Designing a minibinder against a Comamonadaceae SCO family protein

The target is an SCO family protein from Comamonadaceae: MIRACAAAPVLLACSPETPAFKSTDVTGASFAKDLRLKDHHGNLRTMKDFKGKIVVVFFGYTQCPDVCPTSMSTMAEVKRLLGTQGDLLQVLFITVDPERDTQPLLKAYIASFDPGFVALRPELDELKGVADNFKIYFKKVPGSTPTSYTMDHSAGKYIFDTEGRARLFSPYGTDAATIAADIKTLLSGT

The starting binder is: PDRERRFRLQGVLEEVFIAVNMGGRKGSDEEIIAAFEEEVAKEQVKPEYREEIEEILEHMMEQRR

Predicted structure:
């Protein structure tokens, strides 16, 4: 009588294996495609300027009390952890507060973390378009005076491969060793 | 310390928002809200932080328009 315990052979479906990134894989995103902004010297920059480098983009402002300095220090440590590959890392800091973040102030701010970091300063009328392209938000939060406001803003990092393609999103609080490992994986040709 | 946790929770929300927007699809607002609520439930968020995070979601949804 029929009671065969046939374990049907499930053919091992070979799921495509992607590299194991810790950050969120955004390869093929319809957003984060364009970058065309003046830097802290007034020079127009595009992603083509950084071809051959891993580019990390994040948003902030110089008067941010702790999130932005923490992110900047994390990226300085990432550069250190990359060793000789550190020259293949380009960090771009985009201000969401261009009214207070002048080019000289941005220059001094980023230099306090690493001389190779670049700040980008959208004009006020560019800021919404840049935020929409990167799927980030920002909001002015009034302070006790007209000039004491803070900015609520997205704090995650976009990571581009050496061909200028958005590949990873790393949320705020990801440690330097994790980001460095993901960058090394990108540099290995994935 | 509470401020750091609040920003880590914001990071989770941002990661969910990015994931829903991945590939150029416009997810429905209901799909994004449901994904957000699922992540917030996992984090056992204080009521004060839930209100802040809901405001952030509202801003992010406005930027989709």
């Amino acid at each position: 009588m029929i009671r065969a315990c046939a374990a049907a052979p499930v053919l091992l479906a070979c799921s495509p294996e992607t590299p194991a990134f810790k950050s969120t894989d955004v390869t093929g995103a319809s957003f984060a495609k364009d970058l065309r902004l003046k830097d802290h010297h007034g020079n127009l920059r595009t992603m083509k300027d950084f071809k051959g480098k891993i580019v990390v983009v994040f948003f902030g402002y110089t008067q941010c009390p702790d999130v932005c300095p923490t992110s900047m220090s994390t990226m300085a440590e990432v550069k250190r952890l990359l060793g000789t590959q550190g020259d293949l890392l380009q960090v771009l800091f985009i201000t969401v507060d261009p009214e207070r973040d002048t080019q000289p102030l941005l220059k001094a701010y980023i230099a306090s973390f690493d001389p190779g970091f670049v700040a980008l300063r959208p004009e006020l009328d560019e800021l919404k378009g840049v935020a929409d392209n990167f799927k980030i938000y920002f909001k002015k939060v009034p302070g006790s005076t007209p000039t004491s406001y803070t900015m609520d803003h997205s704090a995650g990092k976009y990571i581009f491969d050496t061909e200028g393609r958005a590949r990873l999103f790393s949320p705020y609080g990801t440690d330097a060793a994790t980001i460095a490992a993901d960058i090394k994986t990108l540099l290995s040709g994935t | 310390p509470d401020r750091e946790r609040r920003f880590r929770l914001q990071g989770v929300l941002e990661e969910v928002f990015i994931a829903v927007n991945m590939g150029g699809r416009k997810g429905s607002d209901e799909e994004i809200i449901a994904a957000f609520e699922e992540e917030v439930a996992k984090e056992q968020v204080k009521p004060e932080y839930r209100e802040e995070i809901e405001e952030i979601l509202e801003h992010m949804m406005e930027q989709r328009r």

All structures and outcomes here are computed predictions, and none has been measured experimentally.

Variant 1. The binder mutations p.Glu15Tyr and p.Glu55Asp alter helices 1 and 3. Glu15 hydrogen-bonds to target Thr24 and touches Pro171, while Glu55 forms a salt bridge with target Lys139. Their predicted effect is to reduce binding sharply relative to the start. No reliable pose emerges, so the cause is unclear.

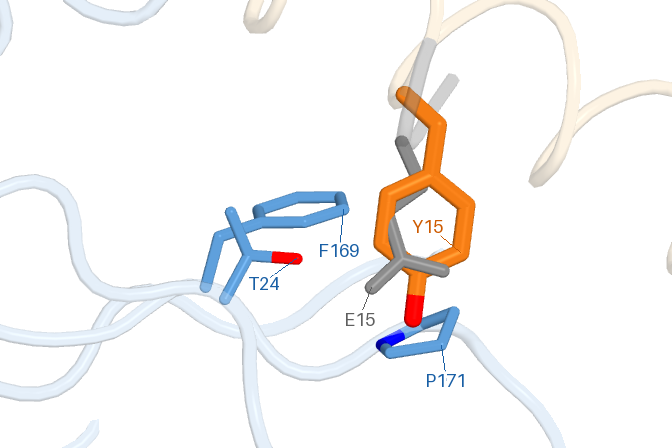
Binder p.Glu15Tyr, with the old side chain gray, the new one orange, and target Thr24, Phe169 and Pro171 blue. Here and below, any dashes link polar atoms that lie close in one sampled model; a bond that most other predictions lack is treated as absent in the text.

Variant 2. In helix 1, p.Arg3Leu replaces the salt-bridge partner of target Asp66, and p.Phe17Gln replaces a ring resting on target Lys135. In the model, the pair renders the binder less sticky than the start. Its placement is uncertain, but leucine cannot form a salt bridge, which may contribute.

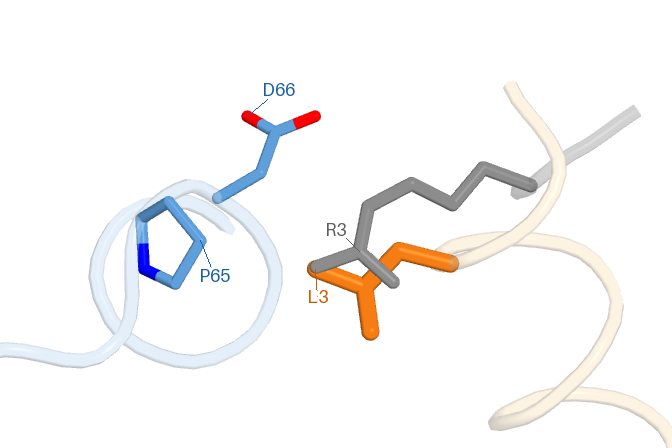
Binder p.Arg3Leu with target Pro65 and Asp66.

Variant 3. Here p.Gly11Met changes a helix 1 residue that grazes target Pro171, and p.Ile56Val shortens a helix 3 residue lying against target Tyr137. Relative to the start, they are predicted to strongly disfavor complex formation. With no dependable structure, crowding by methionine and poorer packing by valine are only possibilities.

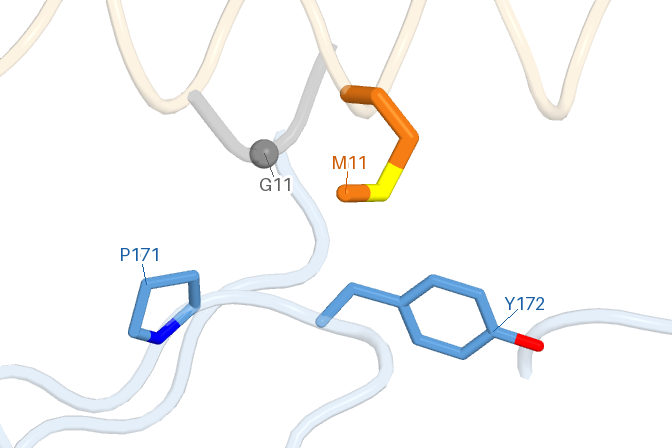
Binder p.Gly11Met with target Pro171 and Tyr172.

Variant 4. This variant combines p.Arg3Leu, at the salt bridge to target Asp66, with p.Met22Gln, where helix 1 meets target Val26 and Ala29. The computed effect is much weaker binding than at the start. The new contacts are unresolved, though polar glutamine may suit that hydrophobic patch poorly.

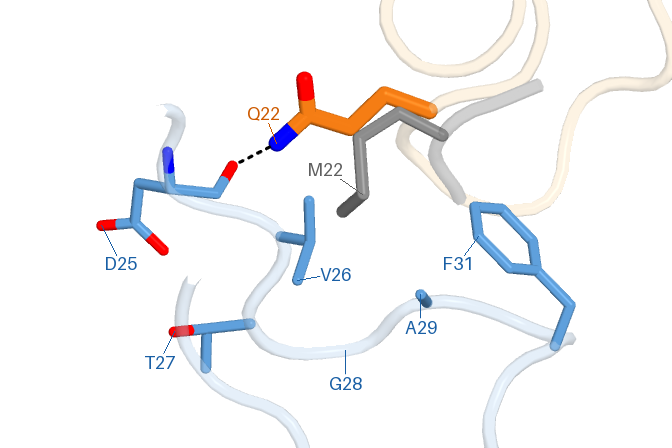
Binder p.Met22Gln with target Val26, Ala29 and Phe31.

Variant 5. Next come p.Glu14Tyr and p.Glu15Arg in helix 1. Glu14 touches target Ser154 and Phe169 and hydrogen-bonds to the Ala155 and Gly156 backbone; Glu15 contacts target Thr24 and Pro171. Together they leave the modelled binder far less sticky than the start. No trustworthy pose is available, but the larger side chains may disrupt the glutamates' hydrogen bonding.

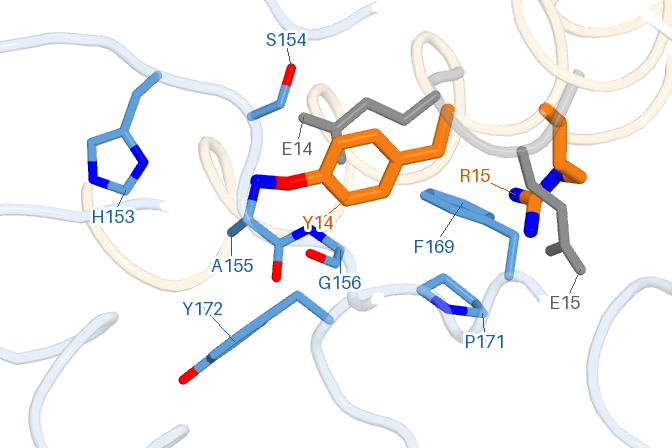
Binder p.Glu14Tyr and p.Glu15Arg with target Ser154, Gly156, Phe169 and Pro171.

Variant 6. The mutation p.Met22Leu alters the contact with target Val26 and Ala29, while p.Arg25Leu changes a loop residue with no lasting target contact. Predicted complex formation is about the same, and the start remains the best design so far. Leu22 keeps both contacts and adds target Phe31, suggesting that another hydrophobic side chain can serve here.

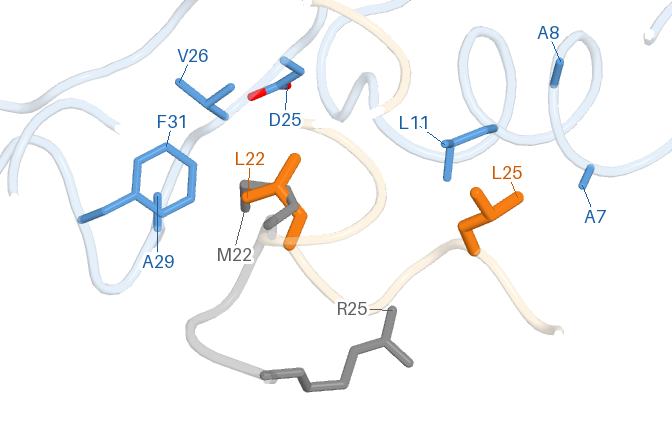
Binder p.Met22Leu and p.Arg25Leu with target Val26, Ala29 and Phe31.

Variant 7. At the binder's N-terminus, p.Pro1Asn changes a residue without a steady target partner; in helix 1, p.Gln10Ile replaces one hydrogen-bonded to the target's His153 backbone. The predicted effect is a large improvement in binding, making this the best design so far. Ile10 rests against target His153. Binder Arg6 and Phe7 gain contacts with target Asp152, and Arg3 with target Pro65, while some packing farther along the helix disappears. Nonpolar packing at position 10 may reseat the helix, although neither mutation is tested alone.

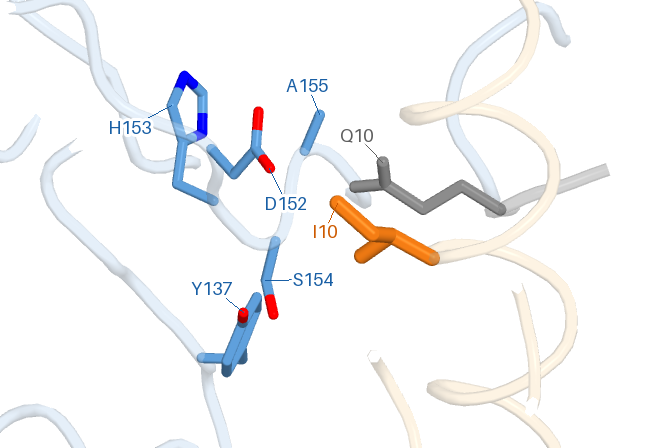
Binder p.Gln10Ile with target Tyr137, Asp152, His153 and Ser154.

Variant 8. Now p.Glu14Asp shortens the residue contacting target Ser154, Phe169 and the Gly156 backbone, and p.Arg64Phe changes a helix 3 residue lacking stable target contacts. They render the binder stickier than variant 7 in the prediction, and both carry forward. Asp14 hydrogen-bonds to target Ser154 instead of Gly156, while Phe64 lies against target Lys135 and Ile136. Either the new bond or the added nonpolar surface could be responsible.

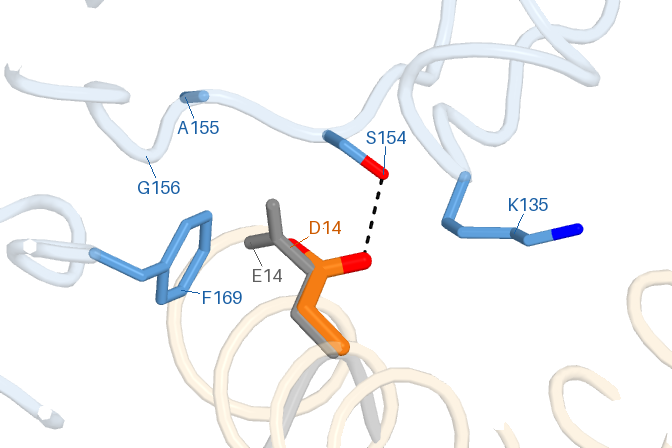
Binder p.Glu14Asp with target Ser154, Gly156 and Phe169.

Variant 9. The mutation p.Arg3Gly removes the side chain contacting target Pro65 and Asp66, and p.Phe64Ile replaces the ring on target Lys135 and Ile136. Relative to variant 8, they are expected to strongly disfavor complex formation. Gly3 has no steady target contact, and Ile64 only brushes its partners. Both helices probably lose some grip, and flexible glycine may also destabilize helix 1.

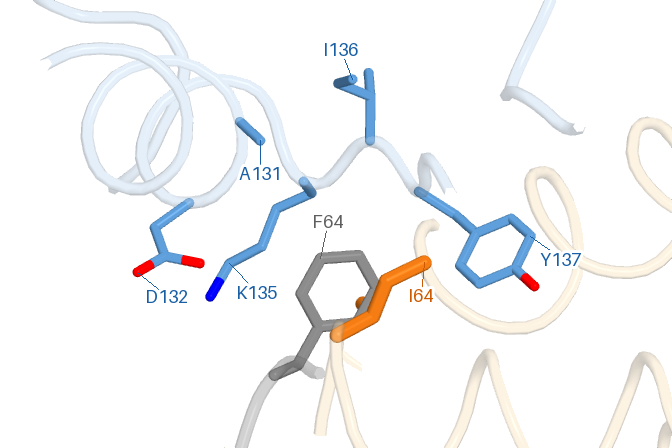
Binder p.Phe64Ile with target Lys135 and Ile136.

Variant 10. In helix 1, p.Glu4Asn changes a hydrogen-bond partner of target Tyr172. In helix 3, p.Gln63Asp replaces a residue that touches target Tyr137 and Phe138 and hydrogen-bonds to the Ile136 and Phe138 backbone. Predicted binding falls far below that of variant 8. Asn4 disengages, and Asp63 merely grazes target Lys128 and Tyr137. Aspartate is shorter than glutamine and lacks its hydrogen-bond donor, which may explain the lost backbone bonds.

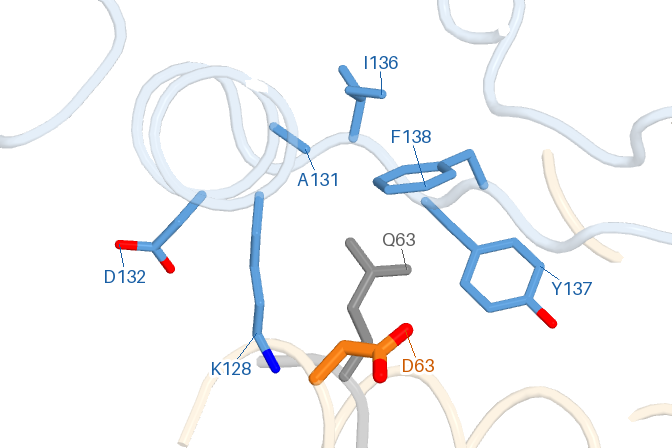
Binder p.Gln63Asp with target Lys128, Ile136, Tyr137 and Phe138.

Variant 11. Here p.Glu4Asn, at the bond to target Tyr172, accompanies p.Arg6Phe, at the salt bridge to target Asp152. The modelled binder becomes less sticky than variant 8. This time Asn4 keeps the hydrogen bond. Phe6 touches target Asp152, and binder Arg3 abandons target Pro65 and Asp66 to pair with that aspartate. One arginine apparently cannot serve both acidic sites.

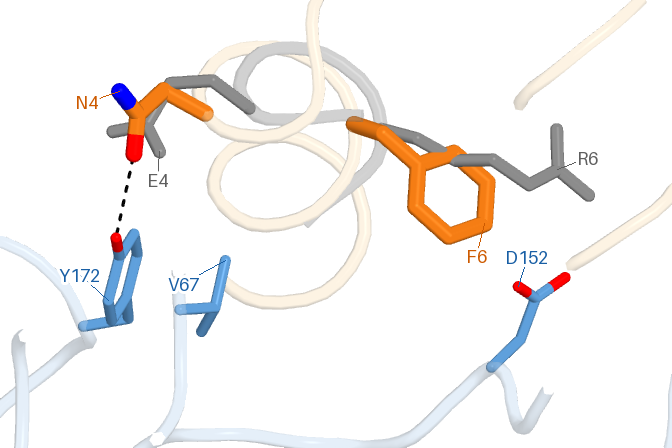
Binder p.Glu4Asn and p.Arg6Phe with target Val67, Asp152 and Tyr172.

Variant 12. The mutation p.Gly27Pro alters a loop residue with no persistent target contact, and p.His59Asp replaces a helix 3 residue touching target Tyr137 and Lys139. Relative to variant 8, they are predicted to favor complex formation, and both join the best design so far. Asp59 keeps the packing and adds a hydrogen bond to Tyr137 and a salt bridge to Lys139. Charge pairing plausibly helps, though Pro27, still without a partner, might contribute by stiffening the loop.

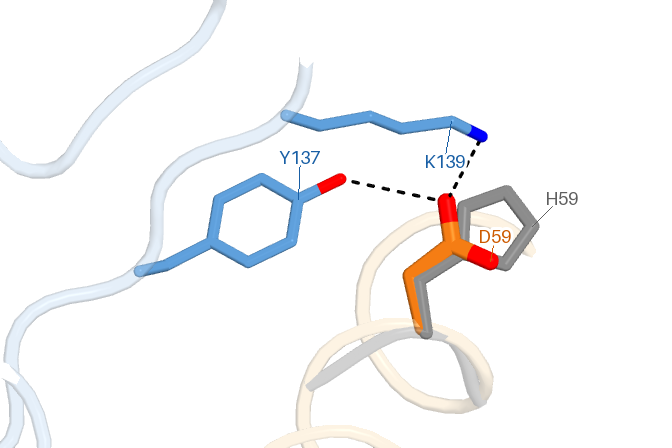
Binder p.His59Asp with target Tyr137 and Lys139.

Variant 13. In helix 1, p.Ile10Leu reshapes the contact with target Tyr137, His153 and Ser154, while p.Glu15Phe replaces a residue that hydrogen-bonds to target Thr24 and touches Phe169. Their computed effect is to reduce binding relative to variant 12. Leu10 loses target Ser154, Phe15 only leans on target Thr24, and binder Ile56 leaves target Tyr137. A poorer shape match seems likely.

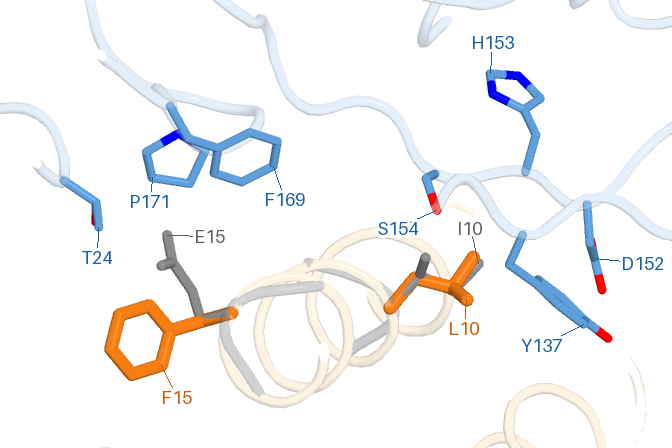
Binder p.Ile10Leu and p.Glu15Phe with target Thr24, Tyr137, His153 and Ser154.

Variant 14. Next, p.Asp14Phe replaces the residue bonded to target Ser154 and touching Phe169, and p.Phe64Ile changes the contact with target Lys135 and Ile136. They render the binder less sticky than variant 12 in the model. Ile64 keeps its partners, and Phe14 packs widely, including against target Tyr158, but lacks the hydrogen bond. Binder Glu4 also loses target Tyr172, suggesting that the bulky ring displaces helix 1.

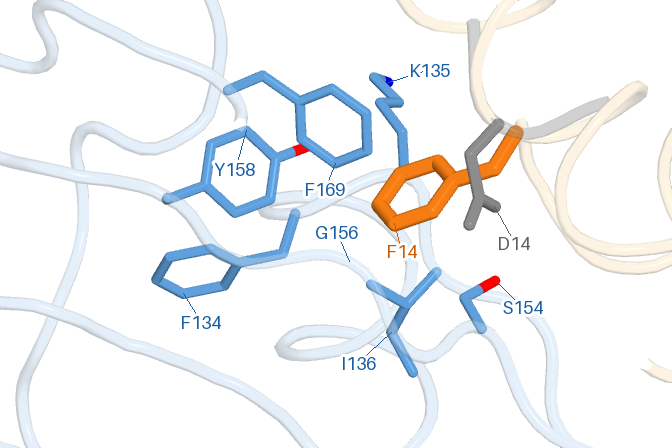
Binder p.Asp14Phe with target Ser154, Tyr158 and Phe169.

Variant 15. The mutation p.Glu15Ser shortens the residue contacting target Thr24 and Phe169, and p.Ile18Tyr enlarges its helix 1 neighbor on target Phe31 and Phe169. Relative to variant 12, they are predicted to disfavor complex formation. Ser15 makes no lasting target contact, and Tyr18 retains only target Phe31. Leaving target Phe169 less covered may contribute.

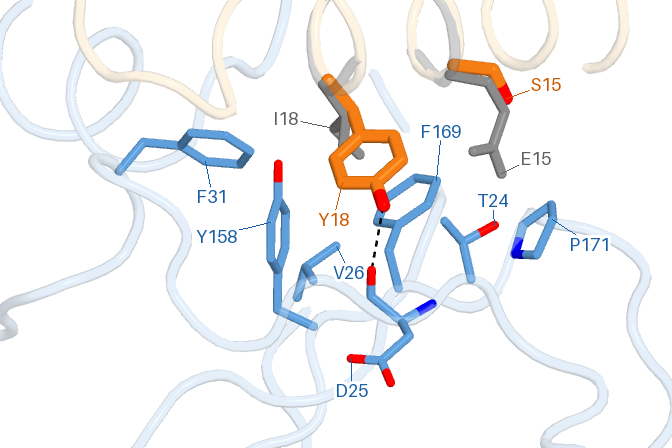
Binder p.Ile18Tyr and p.Glu15Ser with target Thr24, Phe31 and Phe169.

Variant 16. Here p.Phe7Tyr adds a hydroxyl to the helix 1 ring among target Val67, His153, Ala155 and Tyr172, and p.Glu15Leu changes the contact with target Thr24 and Phe169. They do essentially nothing to predicted binding, so variant 12 stays. Tyr7 adds a hydrogen bond to the target's Met151 backbone, while Leu15 loses target Thr24 but lies against Phe169 and Pro171. Gains and losses may cancel.

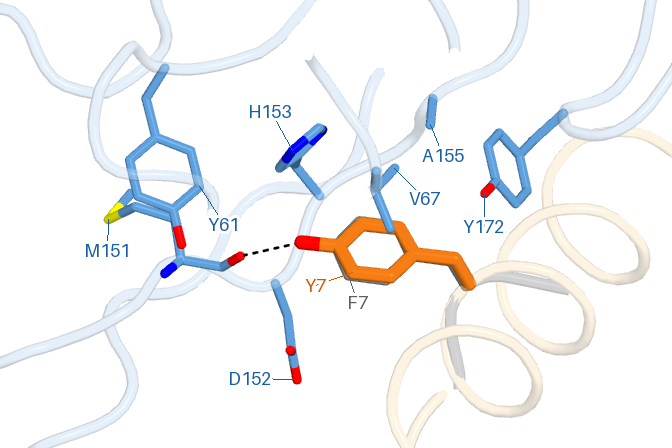
Binder p.Phe7Tyr with target Val67, Met151, His153 and Tyr172.

Variant 17. The mutation p.Phe7Ile replaces that same ring, and p.Gln63Phe replaces the amide bonded to the target's Ile136 and Phe138 backbone. The modelled binder is about as sticky as variant 12, and neither mutation is kept. Ile7 touches target Val67, Asp152 and His153. Phe63 covers target Lys128, Ala131, Tyr137 and Phe138, with a backbone hydrogen bond to Lys128. This broader packing may offset the lost bonds, including that between binder Asp59 and target Tyr137.

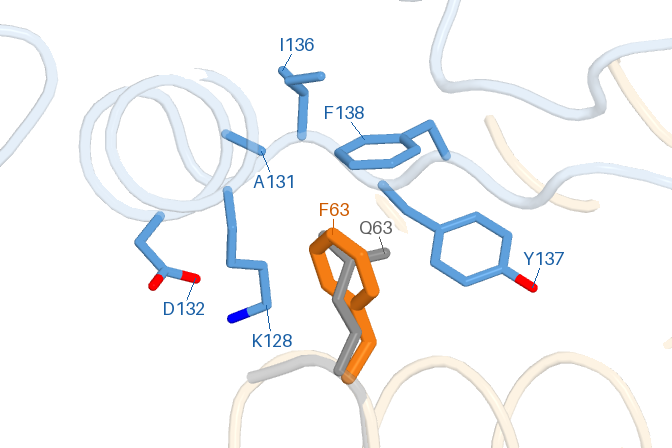
Binder p.Gln63Phe with target Lys128, Ala131, Tyr137 and Phe138.

Variant 18. In helix 1, p.Arg8Ala trims a side chain resting on target Tyr172, and p.Ile18Tyr changes the contact with target Phe31 and Phe169. Relative to variant 12, they are expected to disfavor complex formation. Tyr18 keeps its partners, adds target Lys135 and hydrogen-bonds to target Tyr158, but binder Ala8 and Glu4 both lose target Tyr172. That loss may outweigh the gains, or tyrosine may simply fit poorly.

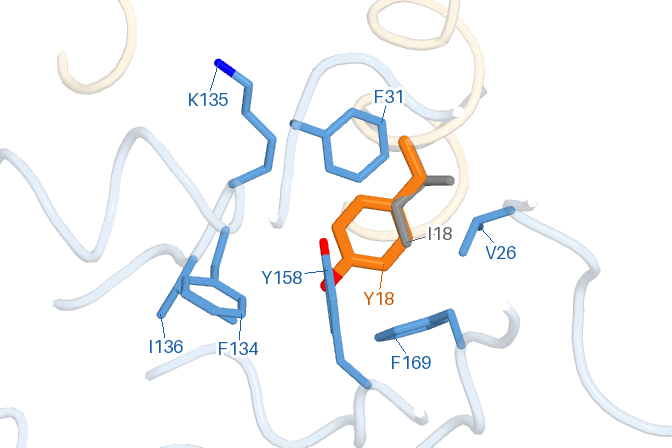
Binder p.Ile18Tyr with target Phe31, Lys135, Tyr158 and Phe169.

The best design overall is variant 12, predicted to bind far better than the start. It carries p.Pro1Asn, p.Gln10Ile, p.Glu14Asp, p.Gly27Pro, p.His59Asp and p.Arg64Phe: NDRERRFRLIGVLDEVFIAVNMGGRKPSDEEIIAAFEEEVAKEQVKPEYREEIEEILEDMMEQFR

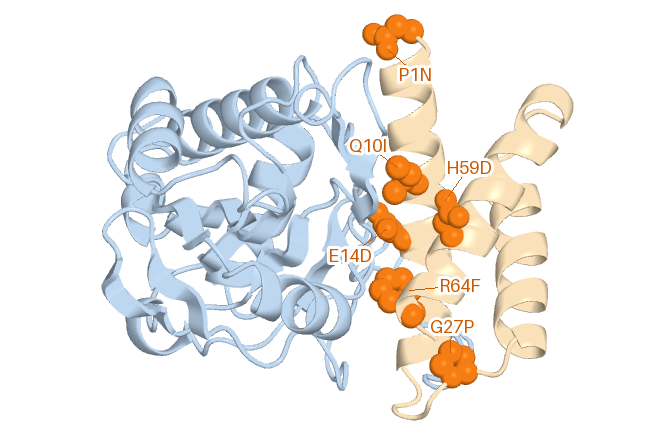
The final complex, with the target pale blue, the binder pale orange and side chains that differ from the start as orange spheres.

The predictions favor a binder that grips this target with helices 1 and 3, though the paired mutations make each position's preference an inference. On helix 1, they favor arginines at 3 and 6 for target Asp66 and Asp152, with Glu4 and Arg8 against target Tyr172. They favor nonpolar packing at 7, isoleucine at 10 against target His153, and a short acid at 14 for target Ser154. Farther along, they favor isoleucine at 18 for target Phe31 and Phe169, and methionine or leucine at 22 for target Val26 and Ala29. Position 15 appears to accept glutamate or leucine.

On helix 3, the predictions favor Ile56 and Met60 against target Tyr137, aspartate at 59 for target Lys139, and phenylalanine at 64 for target Lys135 and Ile136. Position 63 appears to need either glutamine's hydrogen bonds or broad aromatic packing.

The models disfavor variants that remove the arginine at 3 or 6, put aromatic rings at 14, 15 or 18, or introduce methionine at 11, glutamine at 22 or aspartate at 63. Extra contacts from a larger side chain do not by themselves mean better predicted binding, especially when contacts elsewhere give way.